# A nanobody against ribosome-binding factor A

The nanobody in this study covers a surface of Ureaplasma ribosome-binding factor A where beta strands meet neighbouring helices. The surface mixes hydrophobic side chains with charged ones and offers exposed backbone for hydrogen bonding. All structures and binding effects described here are computed, and none is measured at the bench.

Target sequence: MANEVRVARLESLIKDVINNALANEINDKIAKLARVTAVRLSNDLSVAKIFLDAHKRESMLKVLENVNKVSGLLRSKLAAEWTSYKVPELRFVIDETIDYANHIDELFKKIKQQEN

Starting binder sequence: EVQLVESGGGVVQPGGSLRLSCAASGFILGLYDMSWVRQAPGKGPEWVSSIRLSDGNTLYADSVKGRFTISRDNSKNTLYLQMNSLRPEDTALYYCARDSVGSFDPRDISGFDHSSQGTLVTVSS

The predicted pose of the binder on its target:
């Protein structure tokens, strides 16, 4: 579909545009808690997976809900910078490299060790 | 540890209904694309239905459209498959699966990173 160099440039563009929009161009206080850590484009460039990090793990479901509510605005911001034929659909997912489950396990291990 | 545990299988007559459940532990089900897959005796696995994280959209195999409904309840961390108007050809082992966050096509079984063991649904008179 597309070569690796072109895909990487487009992923970097998406990351920069969406991060700027979340920080400076939307008014949803909960969605603004999200930060884009990575972008993966599908081979045909029709879908962009946007990996999100949030400040607090317990609010991540709500952060994703609110980012989804402003997804149309975010896609519009991308469209203004987009030079290919078709703006990809944006799909927001959790960035597992933060590993919310491991973070919780580490906190529980600390609490259990302190109690005994 | 990620676990998926299904229930609700059994024997039912043609035209009957069953509701399958898939309880998730070790992860928040609502943060992932989730799917139902079935495997009939002597056949390979067949994708049945998915529910997408991003917009909650549901997808169905043509063979089950209009008869099956996928849903989830985030408060119970549980995925469901409501199966109506069951036919003998729906007889299979049914299991639920979690798609990896890197996967682009929930219909692609190779993109699943976890699955349940399966519950048998038998449709016969």
């Amino acid at each position: 579909m597309a070569n690796e160099v072109r895909v990487a440039r487009l992923e970097s563009l998406i990351k920069d545009v969406i991060n700027n929009a979340l920080a400076n161009e939307i008014n949803d206080k909960i969605a603004k808690l999200a930060r884009v850590t990575a972008v993966r484009l599908s081979n045909d460039l029709s879908v962009a997976k946007i990996f999100l990090d949030a400040h607090k793990r317990e609010s991540m479901l709500k952060v994703l809900e609110n980012v989804n509510k402003v997804s149309g605005l975010l896609r519009s911001k991308l469209a203004a910078e987009w030079t290919s034929y078709k703006v990809p659909e944006l799909r927001f997912v959790i960035d597992e490299t933060i590993d919310y489950a491991n973070h919780i396990d580490e906190l529980f291990k600390k609490i259990k060790q302190q109690e005994n | 540890e990620v676990q998926l545990v299904e229930s609700g299988g059994g024997v039912v007559q043609p035209g009957g209904s069953l509701r399958l459940s898939c309880a998730a532990s070790g992860f928040i089900l609502g943060l992932y694309d989730m799917s139902w897959v079935r495997q009939a005796p002597g056949k390979g696995p067949e994708w049945v239905s998915s529910i997408r994280l991003s917009d909650g959209n549901t997808l169905y195999a043509d063979s089950v459209k209009g008869r099956f409904t996928i849903s989830r309840d985030n408060s119970k961390n549980t995925l469901y498959l409501q199966m109506n108007s069951l036919r003998p050809e729906d007889t299979a082992l049914y299991y639920c699966a979690r798609d990896s966050v890197g996967s682009f096509d929930p219909r692609d079984i190779s993109g699943f990173d976890h699955s349940s063991q399966g519950t048998l649904v038998t449709v016969s008179s």

Numbering runs sequentially along each chain, without an antibody scheme. At the start, the binder's first loop, CDR1, lays Leu31 against a target helix, while Tyr32 hydrogen-bonds to target Glu96. CDR2 sits near target Asn68 and Arg91, and CDR3 crosses the strands around target Lys49. Each design changes the binder and is compared with the running best from which it is made.

## The helix and the strands

What happens with Leu31His/Leu53Met? Computed binding goes down sharply. Binder Leu31 originally rests against target Met60, Leu61 and Ile94, and binder Leu53 against target Val93. The new design has no reliable modelled placement. A polar histidine may suit that oily patch poorly, but its effect cannot be separated from the methionine's.

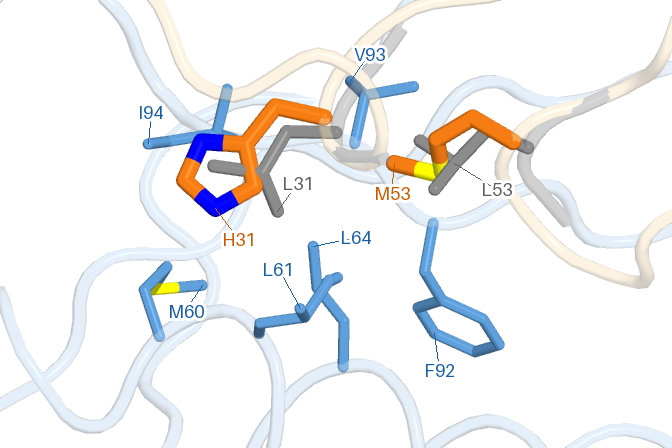
Leu31His/Leu53Met overlaid on the earlier pose, with old side chains gray, new ones orange, and target Met60, Leu61, Val93 and Ile94 among the residues in blue. Only one of the repeated predictions is pictured each time, with dashes for its possible hydrogen bonds; the text follows the consensus of the predictions, so the two can differ.

How does Ser100Gly/Phe104Leu fare? It is a far poorer predicted binder. Binder Ser100 only grazes target Lys49, but binder Phe104 nestles among target Arg40, Leu41, Ser42, Val47 and Lys49, with a backbone hydrogen bond to target Arg91. Where the changed loop sits is uncertain. Leucine may fill this site less well than a broad ring, and glycine may loosen the loop.

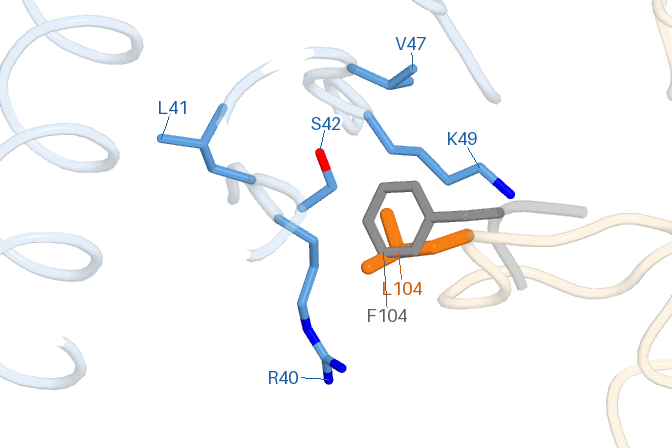
Phe104Leu beside target Arg40, Leu41, Ser42, Val47 and Lys49.

What if the pairing is Gly26Met/Phe104Leu? This is also expected to hurt greatly. Binder Gly26 has no lasting contact to lose, yet the complex again cannot be modelled with confidence. Suspicion falls on the shared loss of the ring, although neither design isolates it.

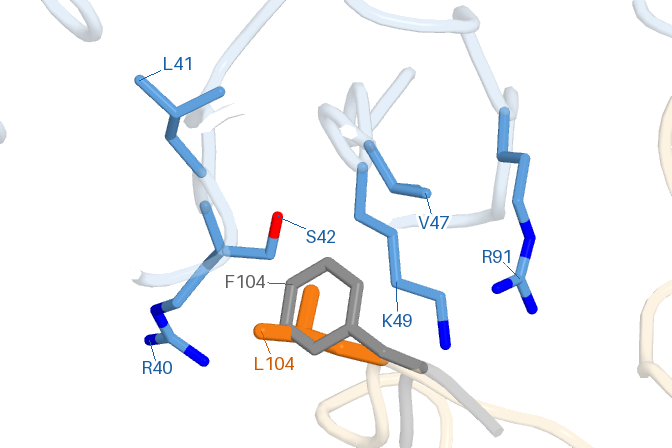
Phe104Leu with target Arg40, Val47, Lys49 and Arg91.

What should we expect from Leu31Ile/Ser103Gly? The pair is predicted to impair binding severely. Binder Leu31 lies on the helix and binder Ser103 makes a backbone hydrogen bond to target Lys49, but no dependable arrangement emerges for their replacements. Isoleucine branches closer to the backbone and glycine adds flexibility, so either shape or mobility could be responsible.

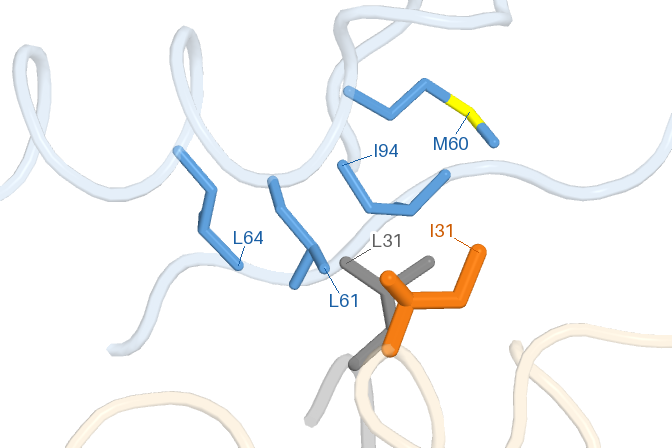
Leu31Ile near target Met60, Leu61, Leu64 and Ile94.

Does Val101Gly/Gly111Ala help or hurt? It is expected to hurt, so the start remains the running best. Binder Val101 touches target Phe51 and Glu96 and forms a backbone hydrogen bond to target Lys49, whereas binder Gly111 has no regular partner. The new contacts are unresolved, but losing valine's packing is a plausible cause.

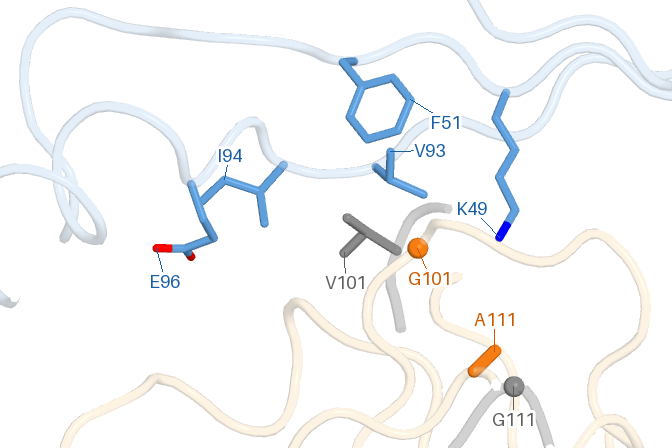
Val101Gly/Gly111Ala with target Lys49, Phe51, Val93 and Glu96.

## CDR2 and the middle of CDR3

Which way does Arg52Gln/Gly102Tyr move things? Computed binding goes up, and both changes enter the running best. Binder Arg52 forms a salt bridge with target Glu89 but sits near the positive target Arg91. Neutral glutamine gives up both attraction and repulsion, merely brushing Arg91. Where binder Gly102 skims target Lys49, tyrosine rests against target Phe51.

Elsewhere, binder Asn74 meets target Leu61, binder Leu31 leaves target Ile94, and binder Asp113 approaches the similarly charged target Glu96. Aromatic packing, relief of repulsion at position 52, or both may explain the gain.

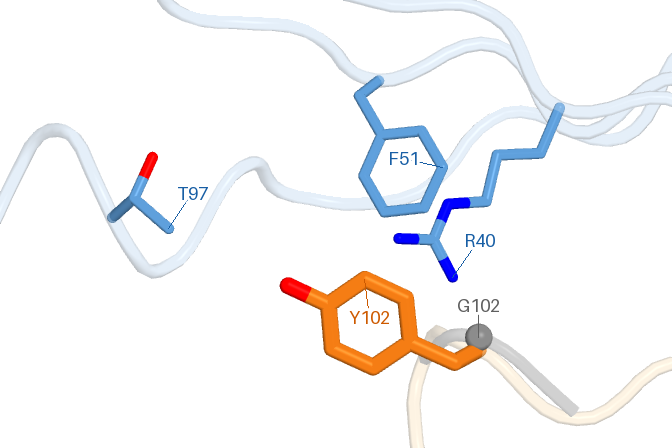
Gly102Tyr beside target Arg40, Phe51 and Thr97.

From here, what does Tyr102Phe/Phe104Leu do? It is predicted to impair binding greatly. Binder Tyr102 and Phe104 both lie on the target's strands, and their replacements cannot be placed reliably. Position 102 keeps a ring that could still meet target Phe51, which makes the recurring Phe104Leu the likelier cause.

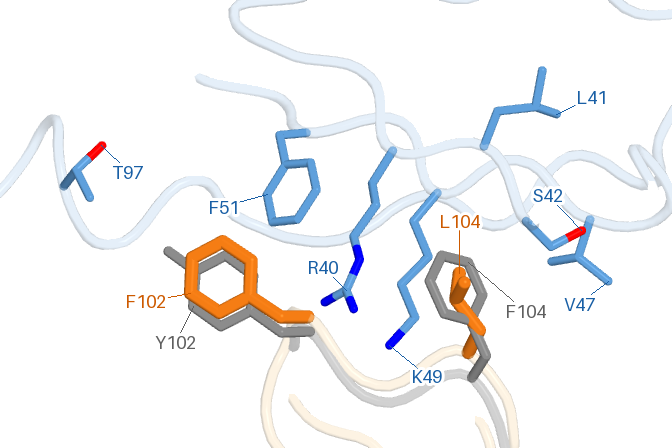
Tyr102Phe/Phe104Leu with target Arg40, Val47, Lys49 and Phe51.

And Phe104Gln by itself? Computed binding falls steeply. The ring's contacts around target Val47 and Lys49 give way to an uncertain complex, and this time position 104 alone is responsible. Glutamine has the same backbone groups for bonding to target Arg91, so the loss probably comes from trading a flat hydrophobic side chain for a flexible polar one.

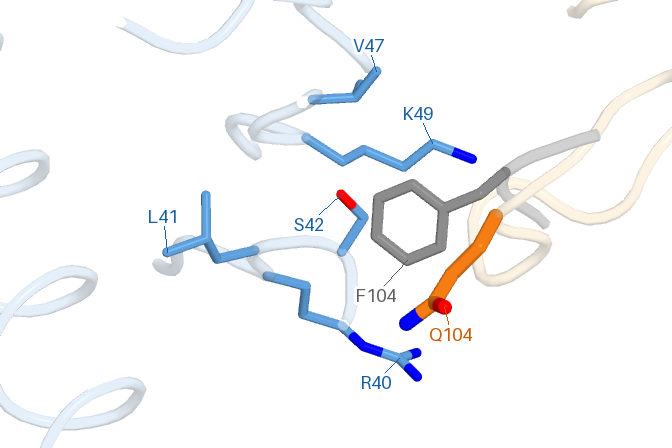
Phe104Gln among target Arg40, Leu41, Ser42, Val47 and Lys49.

How about Gln52Asp/Ser103Trp? The result is a much poorer predicted binder. Binder Gln52 lightly touches target Arg91, and binder Ser103 has its backbone bond to target Lys49. An aspartate near arginine looks attractive, but there is no trustworthy model of the new contacts. Tryptophan's bulk may disturb the loop, though either change could contribute.

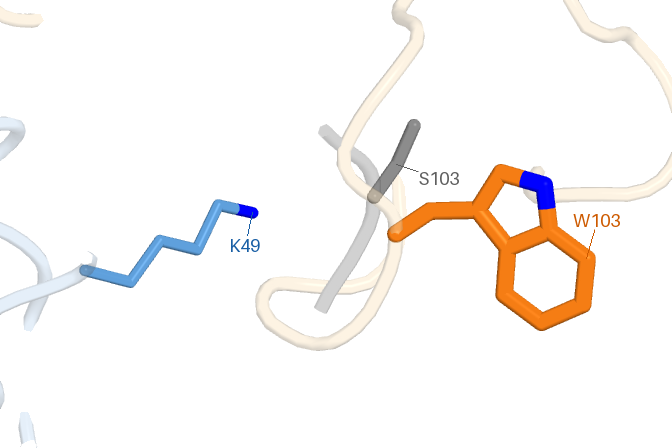
Ser103Trp next to target Lys49.

## Around target Lys49, Phe51 and Glu96

What follows from Ser100Gln alone? It is expected to hurt badly. Serine and glutamine both just graze target Lys49, so the local contacts do not explain the result. Farther away, binder Arg98 loses a salt bridge to target Glu96, and binder Val101 loses contact with target Val93. Binder Leu31 regains target Ile94 and binder Asp113 escapes its repulsion, apparently without compensating. The longer side chain may shift CDR3.

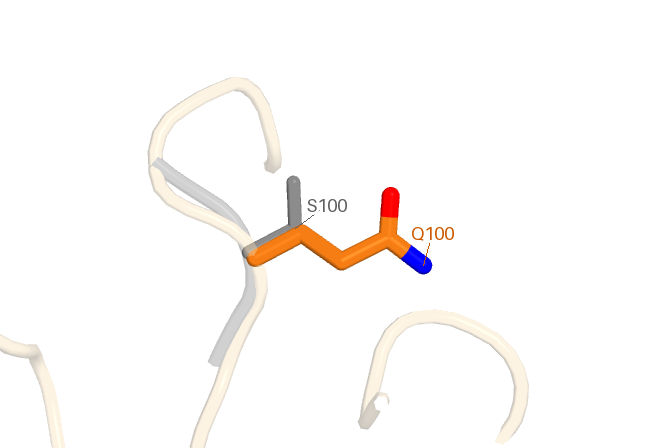
Ser100Gln, with no target residue near enough to be drawn.

Where does Asp33Tyr/Ser103Trp land? Its computed binding lies far below the running best. Binder Asp33 has no consistent target contact, while binder Ser103 bonds to target Lys49. Like the earlier design with Ser103Trp, this one finds no convincing fit. That suggests limited room at position 103, although tryptophan is not tested alone.

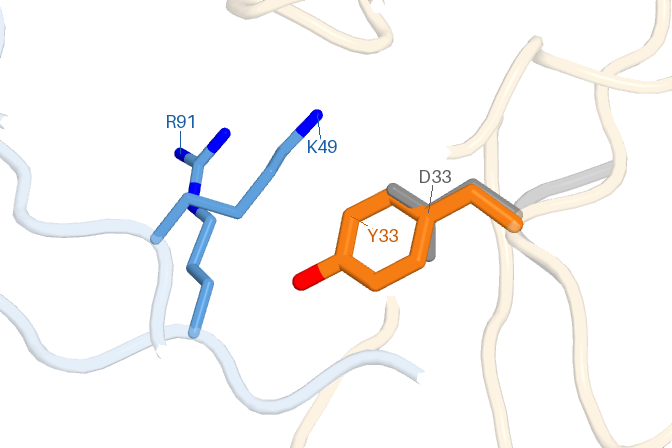
Asp33Tyr with target Lys49 and Arg91.

What does the loop make of Val101Pro? The change is predicted to impair binding. Proline keeps valine's contacts with target Phe51 and Val93, and the backbone bond to target Lys49 survives, presumably through the proline carbonyl. Packing against target Glu96 disappears, while binder Leu31 regains target Ile94. The lost packing or proline's constrained backbone may account for the decline.

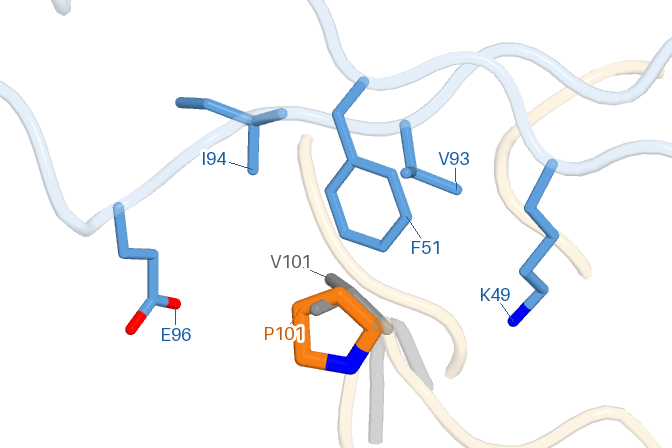
Val101Pro beside target Lys49, Phe51, Val93 and Glu96.

Is Asp33Glu/Tyr102Gly a step up or down? Computed binding goes down. Binder Glu33 just reaches target Arg91, where aspartate has no steady partner. Binder Gly102 makes a backbone hydrogen bond to target Arg40 in place of tyrosine's packing on target Phe51. Binder Leu31 recovers target Ile94, but binder Arg98 loses its salt bridge. The result fits a useful ring at position 102 without proving it.

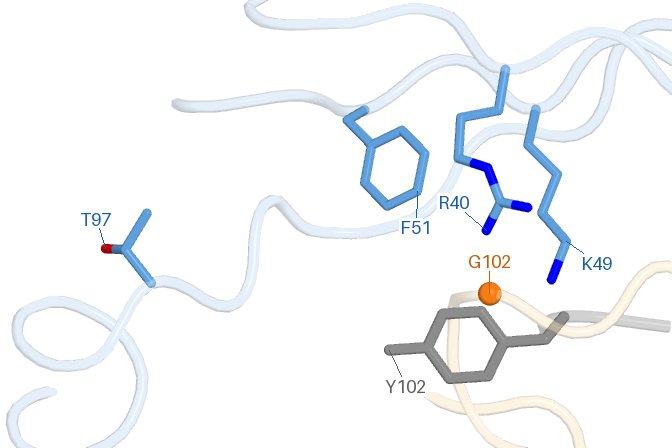
Tyr102Gly near target Arg40, Lys49, Phe51 and Thr97.

What comes of Ser100Asp/Val101Trp? It is expected to hurt considerably. In the running best, binder Ser100 lies at the fringe of target Lys49, and binder Val101 fits against target Phe51, Val93 and Glu96. The changed binder's placement is doubtful. Tryptophan may be too large, but position 100 is already sensitive on its own.

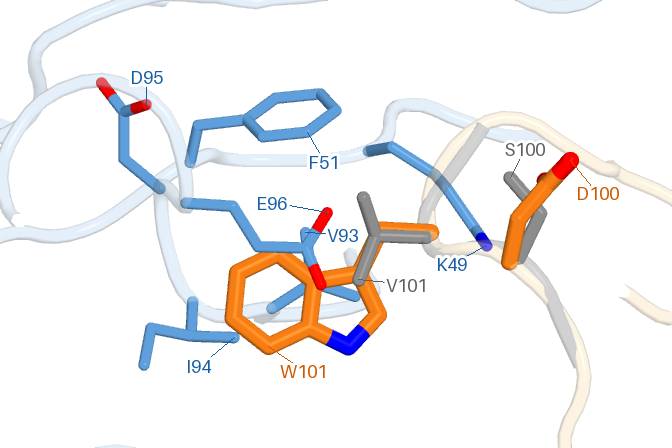
Ser100Asp/Val101Trp overlaid on the earlier pose, with target Lys49, Phe51, Val93 and Glu96.

How does Ile28Trp/Tyr102Asp compare? It is a poorer predicted binder. Binder Ile28 brushes target Arg57 and Leu61, whereas tryptophan holds no stable contact. Binder Asp102 only skims target Lys49 and Phe51, losing tyrosine's packing. Binder Asp113 no longer sits close to target Glu96, but that relief seems insufficient. Losing the ring at 102 is again a plausible contributor.

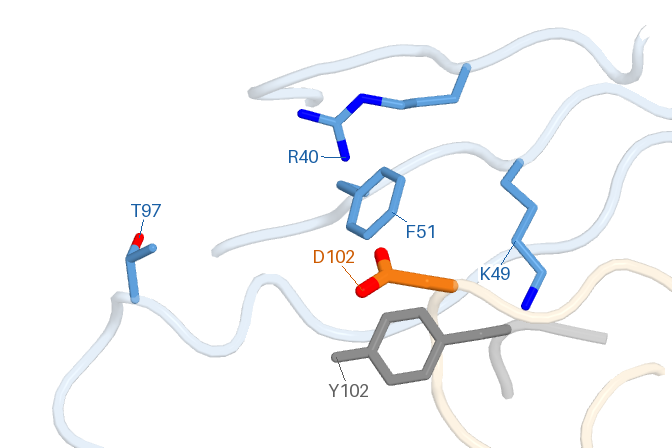
Tyr102Asp with target Arg40, Lys49, Phe51 and Thr97.

## CDR2 and target Asn68

What is the effect of Gly26Asp/Asp55Gly? The pair is predicted to improve binding, and both changes join Arg52Gln/Gly102Tyr in the running best. Binder position 26 has no persistent contact before or after. Binder Gly55 lightly touches target Asn68, where aspartate has no regular contact, and binder Leu31 returns to target Ile94. That return also occurs in poorer designs, so the contacts explain little. Glycine may let CDR2 turn more comfortably, but neither change can take sole credit.

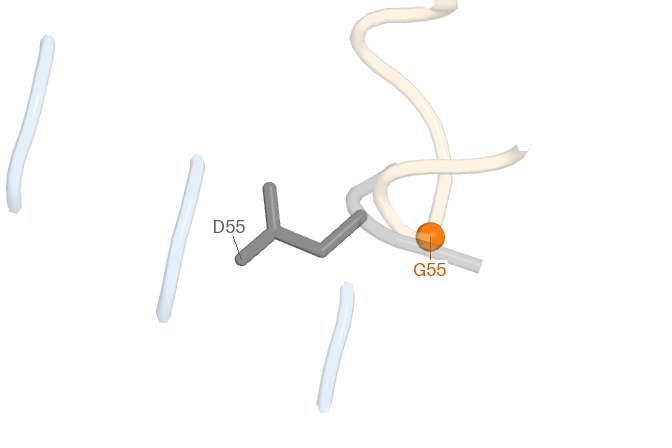
Asp55Gly, with no target residue within drawing range.

What happens when a polar side chain comes in with Leu53Asn? It gives a better predicted binder and is carried forward. In the running best, binder Leu53 leans on target Leu64. Asparagine keeps that contact and adds backbone and side-chain hydrogen bonding to target Asn68, plus a hydrogen bond to the backbone of target Phe92. Binder Ser54 also settles against target Leu64 and Glu65. The amide probably suits this junction of helix and strand because it finds polar partners on both sides.

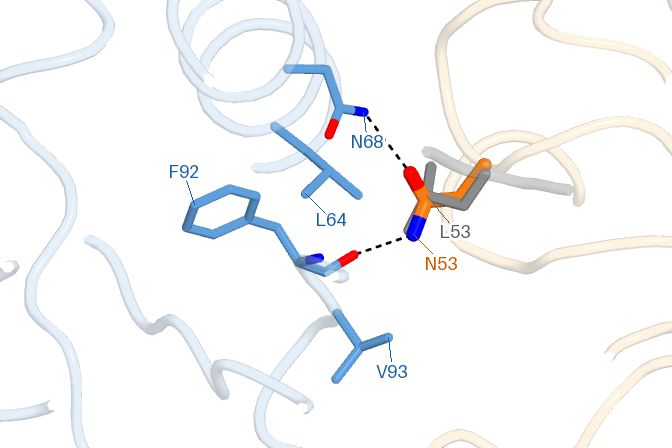
Leu53Asn among target Leu64, Asn68, Phe92 and Val93.

## The whole interface

The best design overall carries Gly26Asp/Arg52Gln/Leu53Asn/Asp55Gly/Gly102Tyr. It is a far better predicted binder than the start, and its interface is modelled with confidence.

Final binder sequence: EVQLVESGGGVVQPGGSLRLSCAASDFILGLYDMSWVRQAPGKGPEWVSSIQNSGGNTLYADSVKGRFTISRDNSKNTLYLQMNSLRPEDTALYYCARDSVYSFDPRDISGFDHSSQGTLVTVSS

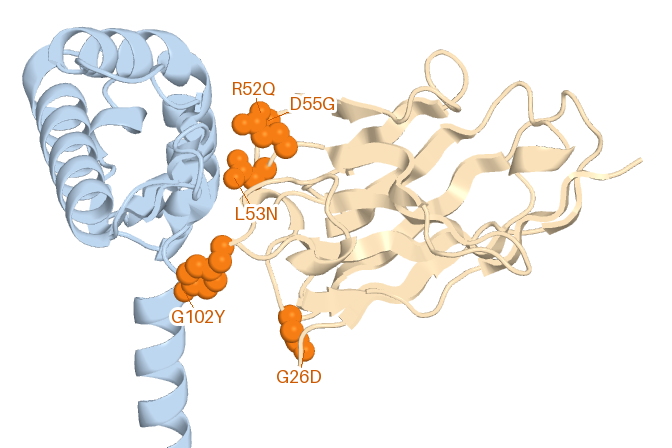
The final complex, with the target pale blue, the binder pale orange, and side chains that differ from the start as orange spheres.

So what does this target want? On the strands, the predictions favor binder Phe104 in the site around target Val47, a compact Val101 against target Phe51 and Val93, and small serines at binder positions 100 and 103. Backbone hydrogen bonds tie this loop to target Lys49 and Arg91. Binder Tyr102, which ends up against target Arg40 and Phe51, also appears useful, though its evidence comes from paired changes, as does that for Ser103, Gln52, Asp26 and Gly55.

Along the helices, the predictions favor hydrophobic Leu31 on target Met60 and Leu61, with polar Asn53 and Ser54 bonding to target Asn68. Target Glu96 is met by a hydrogen bond from binder Tyr32 and a salt bridge from binder Arg98, neither of which is varied directly.

The predictions argue most directly against glutamine at binder positions 100 and 104 and proline at 101. With less certainty, they discourage leucine at 104, glycine or tryptophan at 101 and 103, removal of the ring at 102, and histidine or isoleucine at 31.